Student: A loop tryptophan stands out at this site on the target, a DUF488 family protein from Gammaproteobacteria.

The target sequence is: MSINKVTLQRVYDVEPPYQANTFLVDRLWPRGISKARLEGVVWLKEVAPDNALRQWFHQHLDWPEFVIRYRAQLNNSTAWEPLLAVLKQQPITLLYGSRDEQNNQAVVLRDFLLSKL

The starting minibinder is: SSDYDLLPDAETGEVKSPEARERLERDDRDEMIALLGILARRLVANPAPEALEPLREALRLVRRHLADDDSEPVRRIIRALEAEIRRREGQ

In silico complex, binder last:
């Protein structure tokens, strides 16, 4: 098993118990998900797209530009550094709420983290 | 759809009061404490000699991201990292 592996799972498709290396990377808490259902998951709002970027994307629905802007947000922040440090020690799982399994922020964050290894 | 939107909710654009801003900052700090606690626990449990530099980096991350936090959870993380670093350096 690779120690630099990032697994992506949709939050609606998982149930406890979770490995200690499981993180929710949505800016907003997923609708219809109880706190008990995500017991043991660490919610990392600081690494998720900020509110301005979320509002911008909702108005424009331009995925390639979202990727560019979200990577710029990450590059201008240090909030992801401890998450990268964890990834260097063990596999991690990122939970996301979006129905779009290909075009969501967790995919971008995964690729960003892997690029920093 | 309502279950995966990137749409802002009431907390997103208009948190202007000092009290609301302070709560958001505290929540972010709590999440950072949890993340760095996971990192620290994993590194302390890792017996490999090459884990010494990752231990030092973890301590630097705690001091950078939690610089003024004197809470018990943060002190526990720092003590665990420092003790393990000293033990490996002394042996």
């Amino acid at each position: 098993m690779s120690i630099n592996k990032v697994t992506l799972q949709r939050v609606y498709d998982v149930e406890p118990p979770y490995q200690a290396n499981t993180f929710l990377v949505d800016r907003l808490w997923p609708r219809g998900i109880s706190k008990a259902r995500l017991e043991g998951v660490v919610w990392l709002k600081e690494v998720a797209p900020d509110n301005a970027l979320r509002q911008w994307f909702h108005q424009h629905l331009d995925w390639p530009e979202f990727v560019i802007r979200y990577r710029a947000q990450l590059n201008n922040s240090t909030a992801w550094e401890p998450l990268l440090a964890v990834l260097k020690q063990q596999p991690i799982t990122l939970l996301y709420g979006s129905r779009d399994e290909q075009n969501n922020q967790a995919v971008v964050l995964r690729d960003f983290l892997l690029s920093k290894l | 759809s309502s279950d995966y939107d990137l749409l802002p909710d009431a907390e997103t654009g208009e948190v202007k009061s000092p009290e609301a801003r302070e709560r958001l900052e505290r929540d972010d700090r709590d999440e950072m404490i949890a993340l760095l606690g996971i990192l620290a626990r994993r590194l302390v449990a890792n017996p490999a000699p090459e884990a010494l530099e990752p231990l030092r980096e973890a301590l630097r991350l705690v001091r950078r991201h939690l610089a003024d936090d004197d809470s018990e959870p943060v002190r526990r993380i720092i003590r665990a990292l420092e003790a393990e670093i000293r033990r490996r350096e002394g042996q």

How do they meet?

Tutor: All structures and outcomes here are computed, with nothing measured experimentally. That tryptophan, target Trp43, touches the binder's second helix, which also lays leucines across target Phe23, Leu44, Pro82 and Val86. The first and third helices add flanking contacts. We compare each variant with the incumbent, the best design so far.

Student: What comes of tyrosine in place of Pro8, in the loop after the binder's first helix?

Tutor: The modelled interaction gets stronger, and this variant becomes the incumbent. Proline only grazes target Leu28 and Arg54, whereas tyrosine rests against Leu28 and Trp29. Its broad ring probably suits those nonpolar side chains. The binder also shifts, losing a backbone hydrogen bond to target Arg54 while its Tyr4 gains a hydrogen bond to target Arg31.

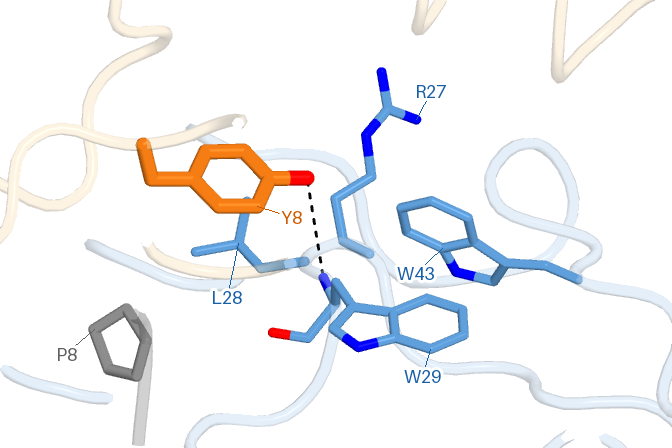
Tyrosine (orange) in place of binder Pro8 (gray, overlaid on the new pose), with target Leu28, Trp29 and Trp43 in blue. In every panel, a dashed line is a polar contact in that particular model; the text follows the consensus of the predictions, so the two can differ.

Student: And glutamine in place of Asp28, in the binder's second helix?

Tutor: That is predicted to be beneficial and is carried forward. Aspartate forms a salt bridge with target Lys45 but sits near the negative Glu46. Glutamine hydrogen-bonds to the lysine and lies against the glutamate, suggesting that relief from repulsion outweighs the lost salt bridge.

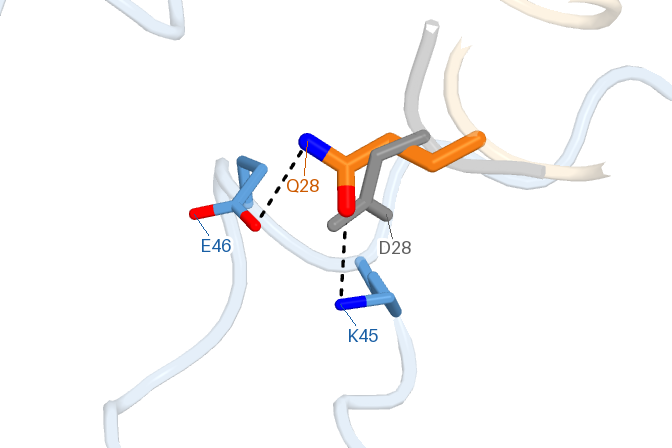
Glutamine in place of binder Asp28, beside target Lys45 and Glu46.

Student: What about glycine in place of Asp3 in the first helix, with tyrosine in place of Glu31 in the second?

Tutor: This is a far poorer predicted binder, so the incumbent stays. Glycine gives up aspartate's contact with target Trp29. Glutamate lies against target Val42 and Trp43, but tyrosine scarcely reaches Trp43. The binder moves, and its Tyr4 loses target Arg31. A floppier helix or an ill-fitting ring could be responsible; the pair doesn't separate them.

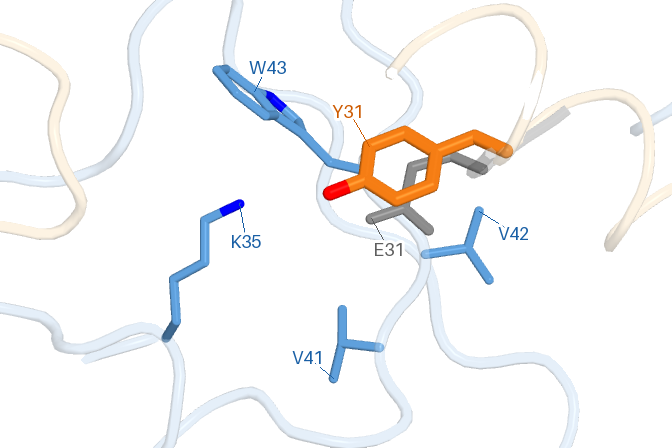
Tyrosine in place of binder Glu31, with target Lys35, Val42 and Trp43.

Student: Suppose the binder has glutamate in place of Asp3 and serine in place of Gln28?

Tutor: The modelled interaction gets much stronger, and both swaps are kept. Glutamate retains the contact with target Trp29, and its backbone hydrogen-bonds to that of target Ile33. Serine gives up touching target Glu46 but preserves the hydrogen bond to Lys45, which also gains a backbone hydrogen bond with binder Leu24. The chains may fit more closely, though neither swap can take sole credit.

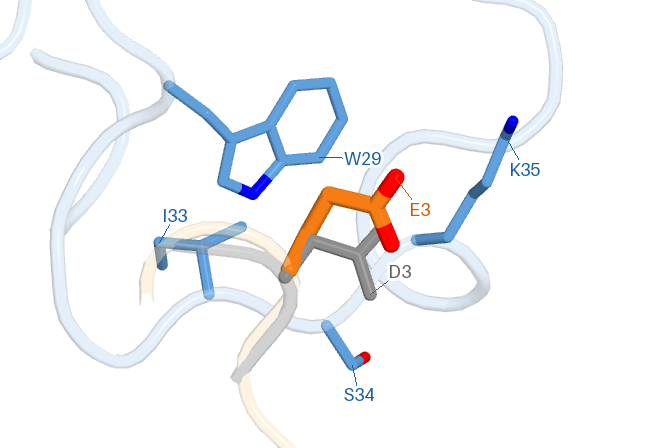
Glutamate in place of binder Asp3, with target Trp29, Ile33 and Lys35.

Student: How does glutamate in place of Met32, in the second helix, fare?

Tutor: It is predicted to be neutral and isn't adopted. Methionine rests on target Pro82, while glutamate finds no lasting partner. New contacts from binder Ala34 and Ile38 to target Val42 and Phe23, respectively, may offset the loss.

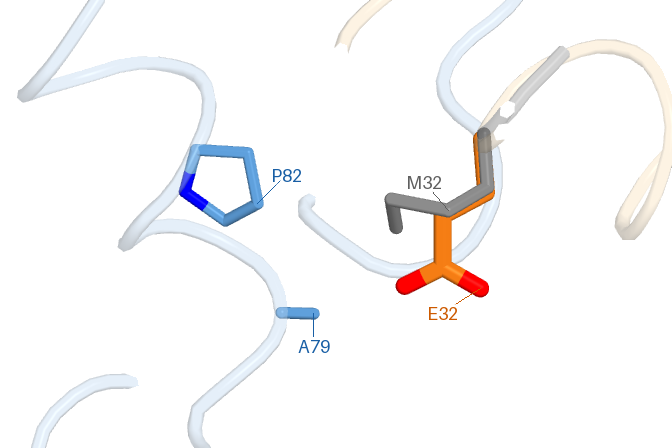
Glutamate in place of binder Met32, near target Ala79 and Pro82.

Student: What of two swaps in binder loops, phenylalanine in place of Tyr8 and lysine in place of Asn46?

Tutor: Predicted binding is about the same, leaving the incumbent in place. Phenylalanine keeps target Leu28 and Trp29 and adds Trp43, hinting that the ring matters more than the hydroxyl. Lysine hydrogen-bonds to target Gln89, which asparagine only brushes, without evident net benefit.

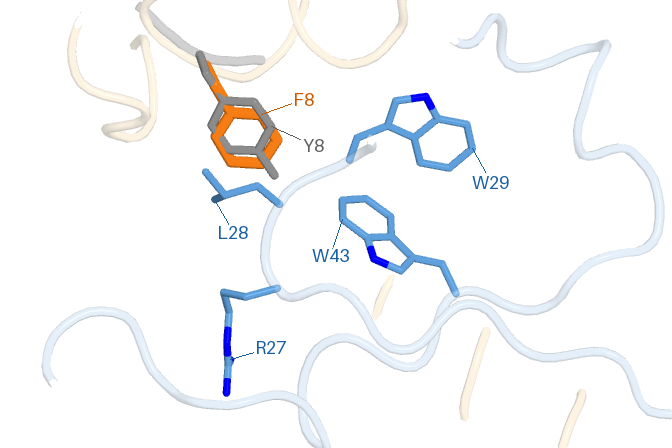
Phenylalanine in place of binder Tyr8, with target Leu28, Trp29 and Trp43.

Student: And aspartate in place of the binder's Ser28?

Tutor: The swap is predicted to be deleterious, so serine stays. The hydrogen bond to target Lys45 becomes a salt bridge, but a negative charge again sits near target Glu46, and binder Leu24 loses its backbone bond to that lysine. Both comparisons with aspartate suggest that an uncharged polar group better suits this pair of opposite charges.

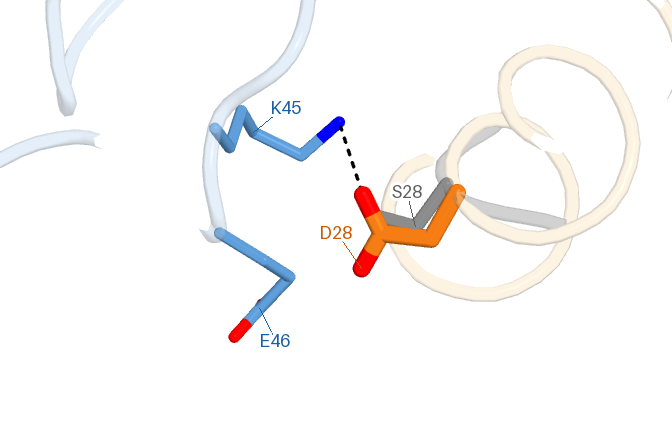
Aspartate in place of binder Ser28, beside target Lys45 and Glu46.

Student: What does lysine in place of Glu14, in a binder loop, do?

Tutor: The modelled interaction is essentially unchanged, and the incumbent remains. Neither residue holds a steady contact with the target, which probably explains why reversing the charge matters so little.

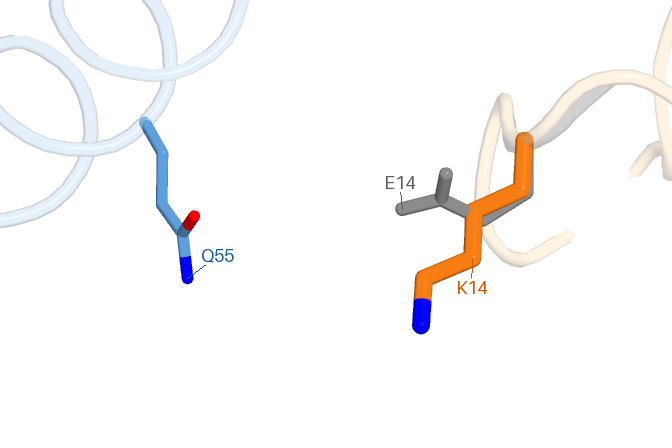
Lysine in place of binder Glu14, with target Gln55.

Student: How about methionine in place of Leu39, in the second helix?

Tutor: That makes a poorer predicted binder and is dropped. Leucine covers target Ala85 and Val86, while methionine covers Pro82 and Ala85. Binder Leu35 also loses target Val86, and binder Met32 leaves target Pro82. Despite new contacts elsewhere, the flexible, unbranched chain seems to fit this nonpolar patch less well.

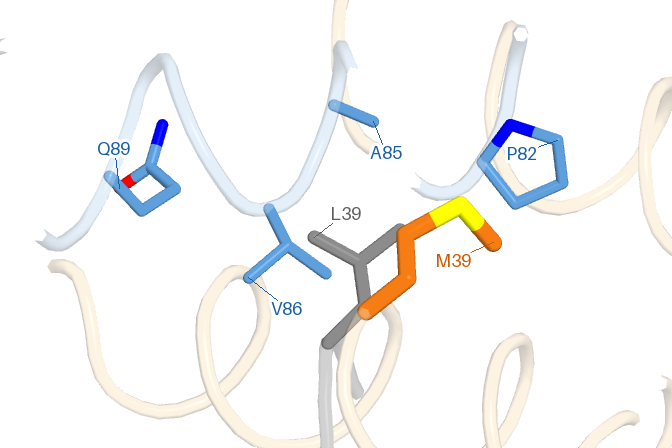
Methionine in place of binder Leu39, with target Pro82, Ala85 and Val86.

Student: Near the binder's amino terminus, what about isoleucine in place of Ser2?

Tutor: It comes out neutral in the predictions and isn't kept. Serine touches target Gly32 and hydrogen-bonds to its backbone; isoleucine, lacking a hydroxyl, has no stable contact. Binder Glu3 loses its partners too, but binder Tyr4 and Tyr8 pick up target Asn51, perhaps compensating.

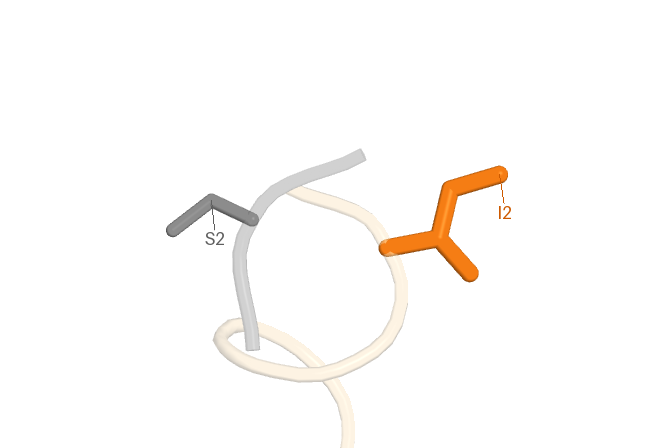
Isoleucine in place of binder Ser2, with the old binder overlaid on the new pose.

Student: What follows from isoleucine in place of Glu3, plus glutamine in place of Arg42 late in the second helix?

Tutor: Predicted binding hardly changes, so neither is adopted. Isoleucine loses target Trp29 and Ile33. Glutamine trades arginine's contacts with target Gln89 and Gln90 for a hydrogen bond to Asn21. The binder repositions, its Tyr4 moving from target Trp29 and Arg31 to Asn51 and Gln55, so this end may have alternative resting places.

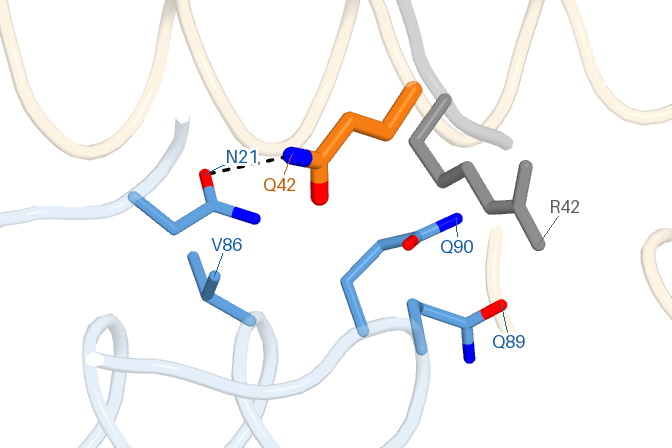
Glutamine in place of binder Arg42, with target Asn21, Gln89 and Gln90.

Student: And in the third helix, glutamate in place of His65?

Tutor: The modelled interaction gets weaker, and histidine stays. It lies against target Thr78 and Pro82 and hydrogen-bonds to Glu81. Glutamate merely skims the first two and loses the bond, while binder Leu61 also parts from target Glu81. An acid is plausibly a poor substitute for a hydrogen-bonding ring beside another acid.

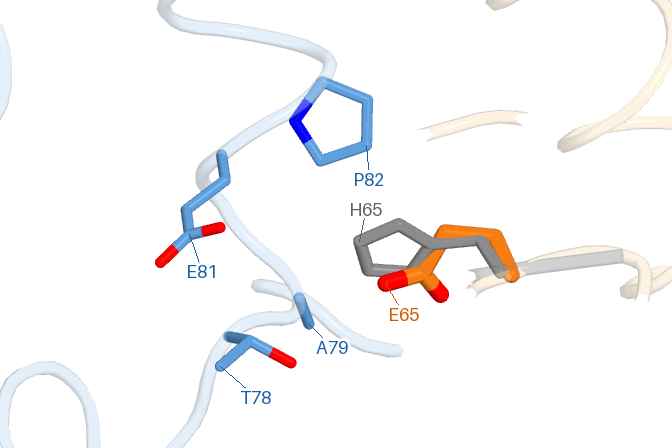
Glutamate in place of binder His65, with target Thr78, Glu81 and Pro82.

Student: How does isoleucine in place of binder Leu39 compare?

Tutor: It is predicted to be neutral, so leucine remains. Isoleucine exchanges target Ala85 for Pro82 but, unlike methionine, keeps Val86. Binder Leu35 loses that valine in both variants, so reaching it from position 39 may be what distinguishes them.

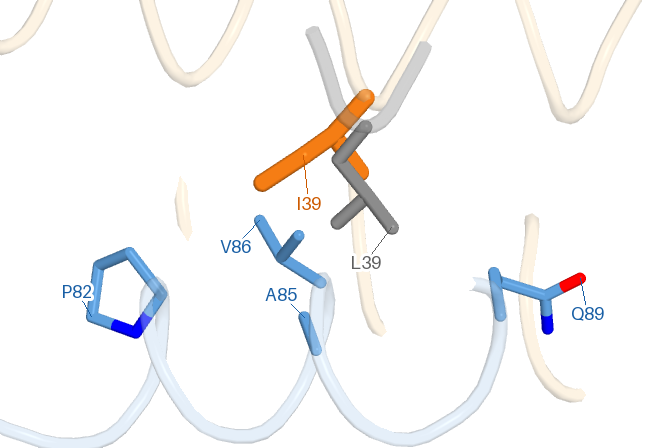
Isoleucine in place of binder Leu39, with target Pro82, Ala85 and Val86.

Student: What about phenylalanine in place of Leu39, with glutamate in place of Leu61 in the third helix?

Tutor: The pair is predicted to be strongly deleterious and is discarded. In the incumbent, Leu39 meets target Ala85 and Val86, and Leu61 meets target Glu81. The variant cannot be placed reliably, so its contacts offer no explanation. Crowding by the ring and repulsion between glutamates are both possibilities.

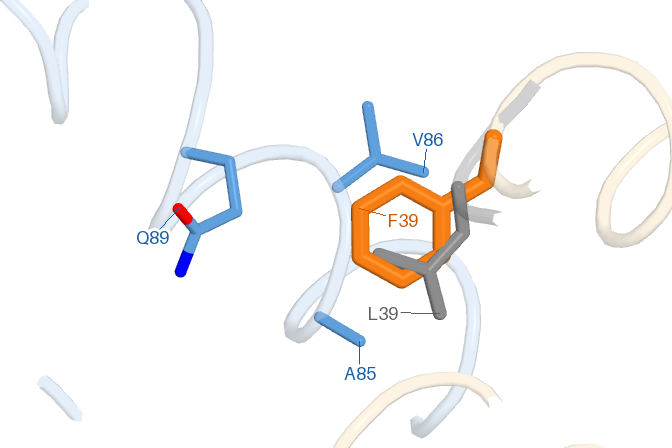
Phenylalanine in place of binder Leu39, with target Ala85, Val86 and Gln89.

Student: What happens with glycine in place of the binder's Glu31?

Tutor: We get a better predicted binder, which becomes the incumbent. Glutamate presses against target Val42 and Trp43, whereas glycine only lightly touches them and Leu44. Around it, binder Asp27, Ser28 and Ala34 gain contacts with target Trp43, Glu46 and Val42, respectively, though some contacts earlier in the binder chain disappear. Glycine usually costs helix stability, but removing the side chain may let its neighbours settle against the target loop.

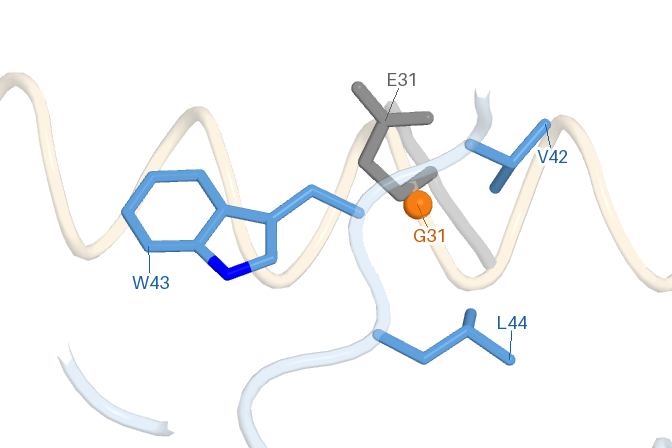
Glycine in place of binder Glu31, with target Val42, Trp43 and Leu44.

Student: And methionine in place of Leu35, a turn further along that helix?

Tutor: The computed interaction stays about level, and leucine is retained. Both reach target Phe23, Leu44, Pro82 and Leu83, although the variant loses target Val86 from this position and from binder Ile38. Methionine apparently covers enough of the same hydrophobic surface.

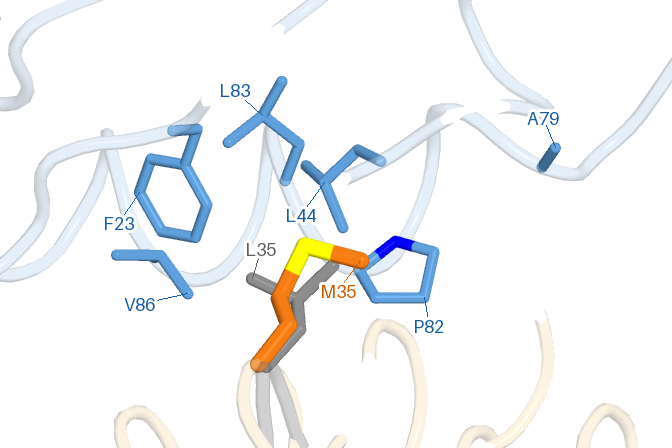
Methionine in place of binder Leu35, with target Phe23, Leu44, Pro82, Leu83 and Val86.

Student: What about glutamine in place of Asp27, also in the second helix?

Tutor: The prediction is neutral, and the incumbent stands. Either side chain leans on target Trp43, so that contact seems not to need a charge. Contacts return elsewhere, including binder Tyr4 with target Trp29, without a discernible advantage.

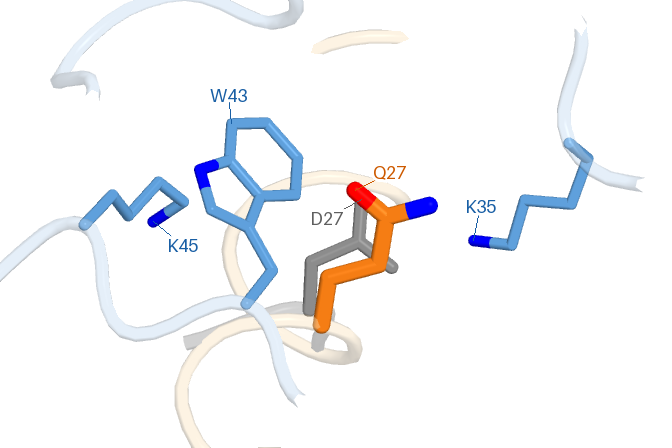
Glutamine in place of binder Asp27, with target Lys35, Trp43 and Lys45.

Student: Which design ranks highest overall?

Tutor: The one with glutamate in place of Asp3, tyrosine in place of Pro8, serine in place of Asp28 and glycine in place of Glu31. It is a far better predicted binder than the start, with a confidently modelled interface.

Its sequence is: SSEYDLLYDAETGEVKSPEARERLERDSRDGMIALLGILARRLVANPAPEALEPLREALRLVRRHLADDDSEPVRRIIRALEAEIRRREGQ

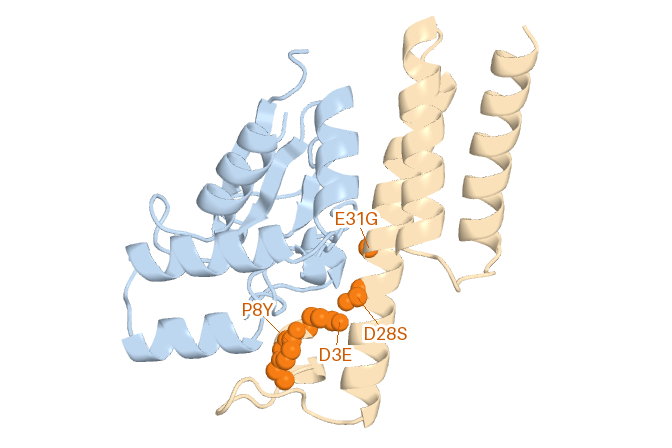
The final complex, with the target pale blue, the binder pale orange and side chains that differ from the start as orange spheres.

Student: So what does this target want from a binder?

Tutor: The predictions favor a hydrophobic face on the second helix, with binder Leu35, Ile38 and Leu39 covering the patch around target Phe23, Pro82 and Val86. Position 35 accepts methionine, while position 39 does best with leucine or isoleucine. They also favor an aromatic ring at binder position 8 against target Leu28 and Trp29, an uncharged polar residue at 28 beside target Lys45 and Glu46, and glycine at 31 opposite target Trp43. Binder His65 suits the surface around target Thr78 and Pro82. Glutamate at binder position 3 belongs to the best combination, though its own contribution is unresolved.

The predictions argue against acids at binder positions 28 and 65, near the target's own glutamates, and against methionine at 39. Large rings at 31 or 39, glycine at 3 and glutamate at 61 also warrant caution, although each appears only alongside another swap.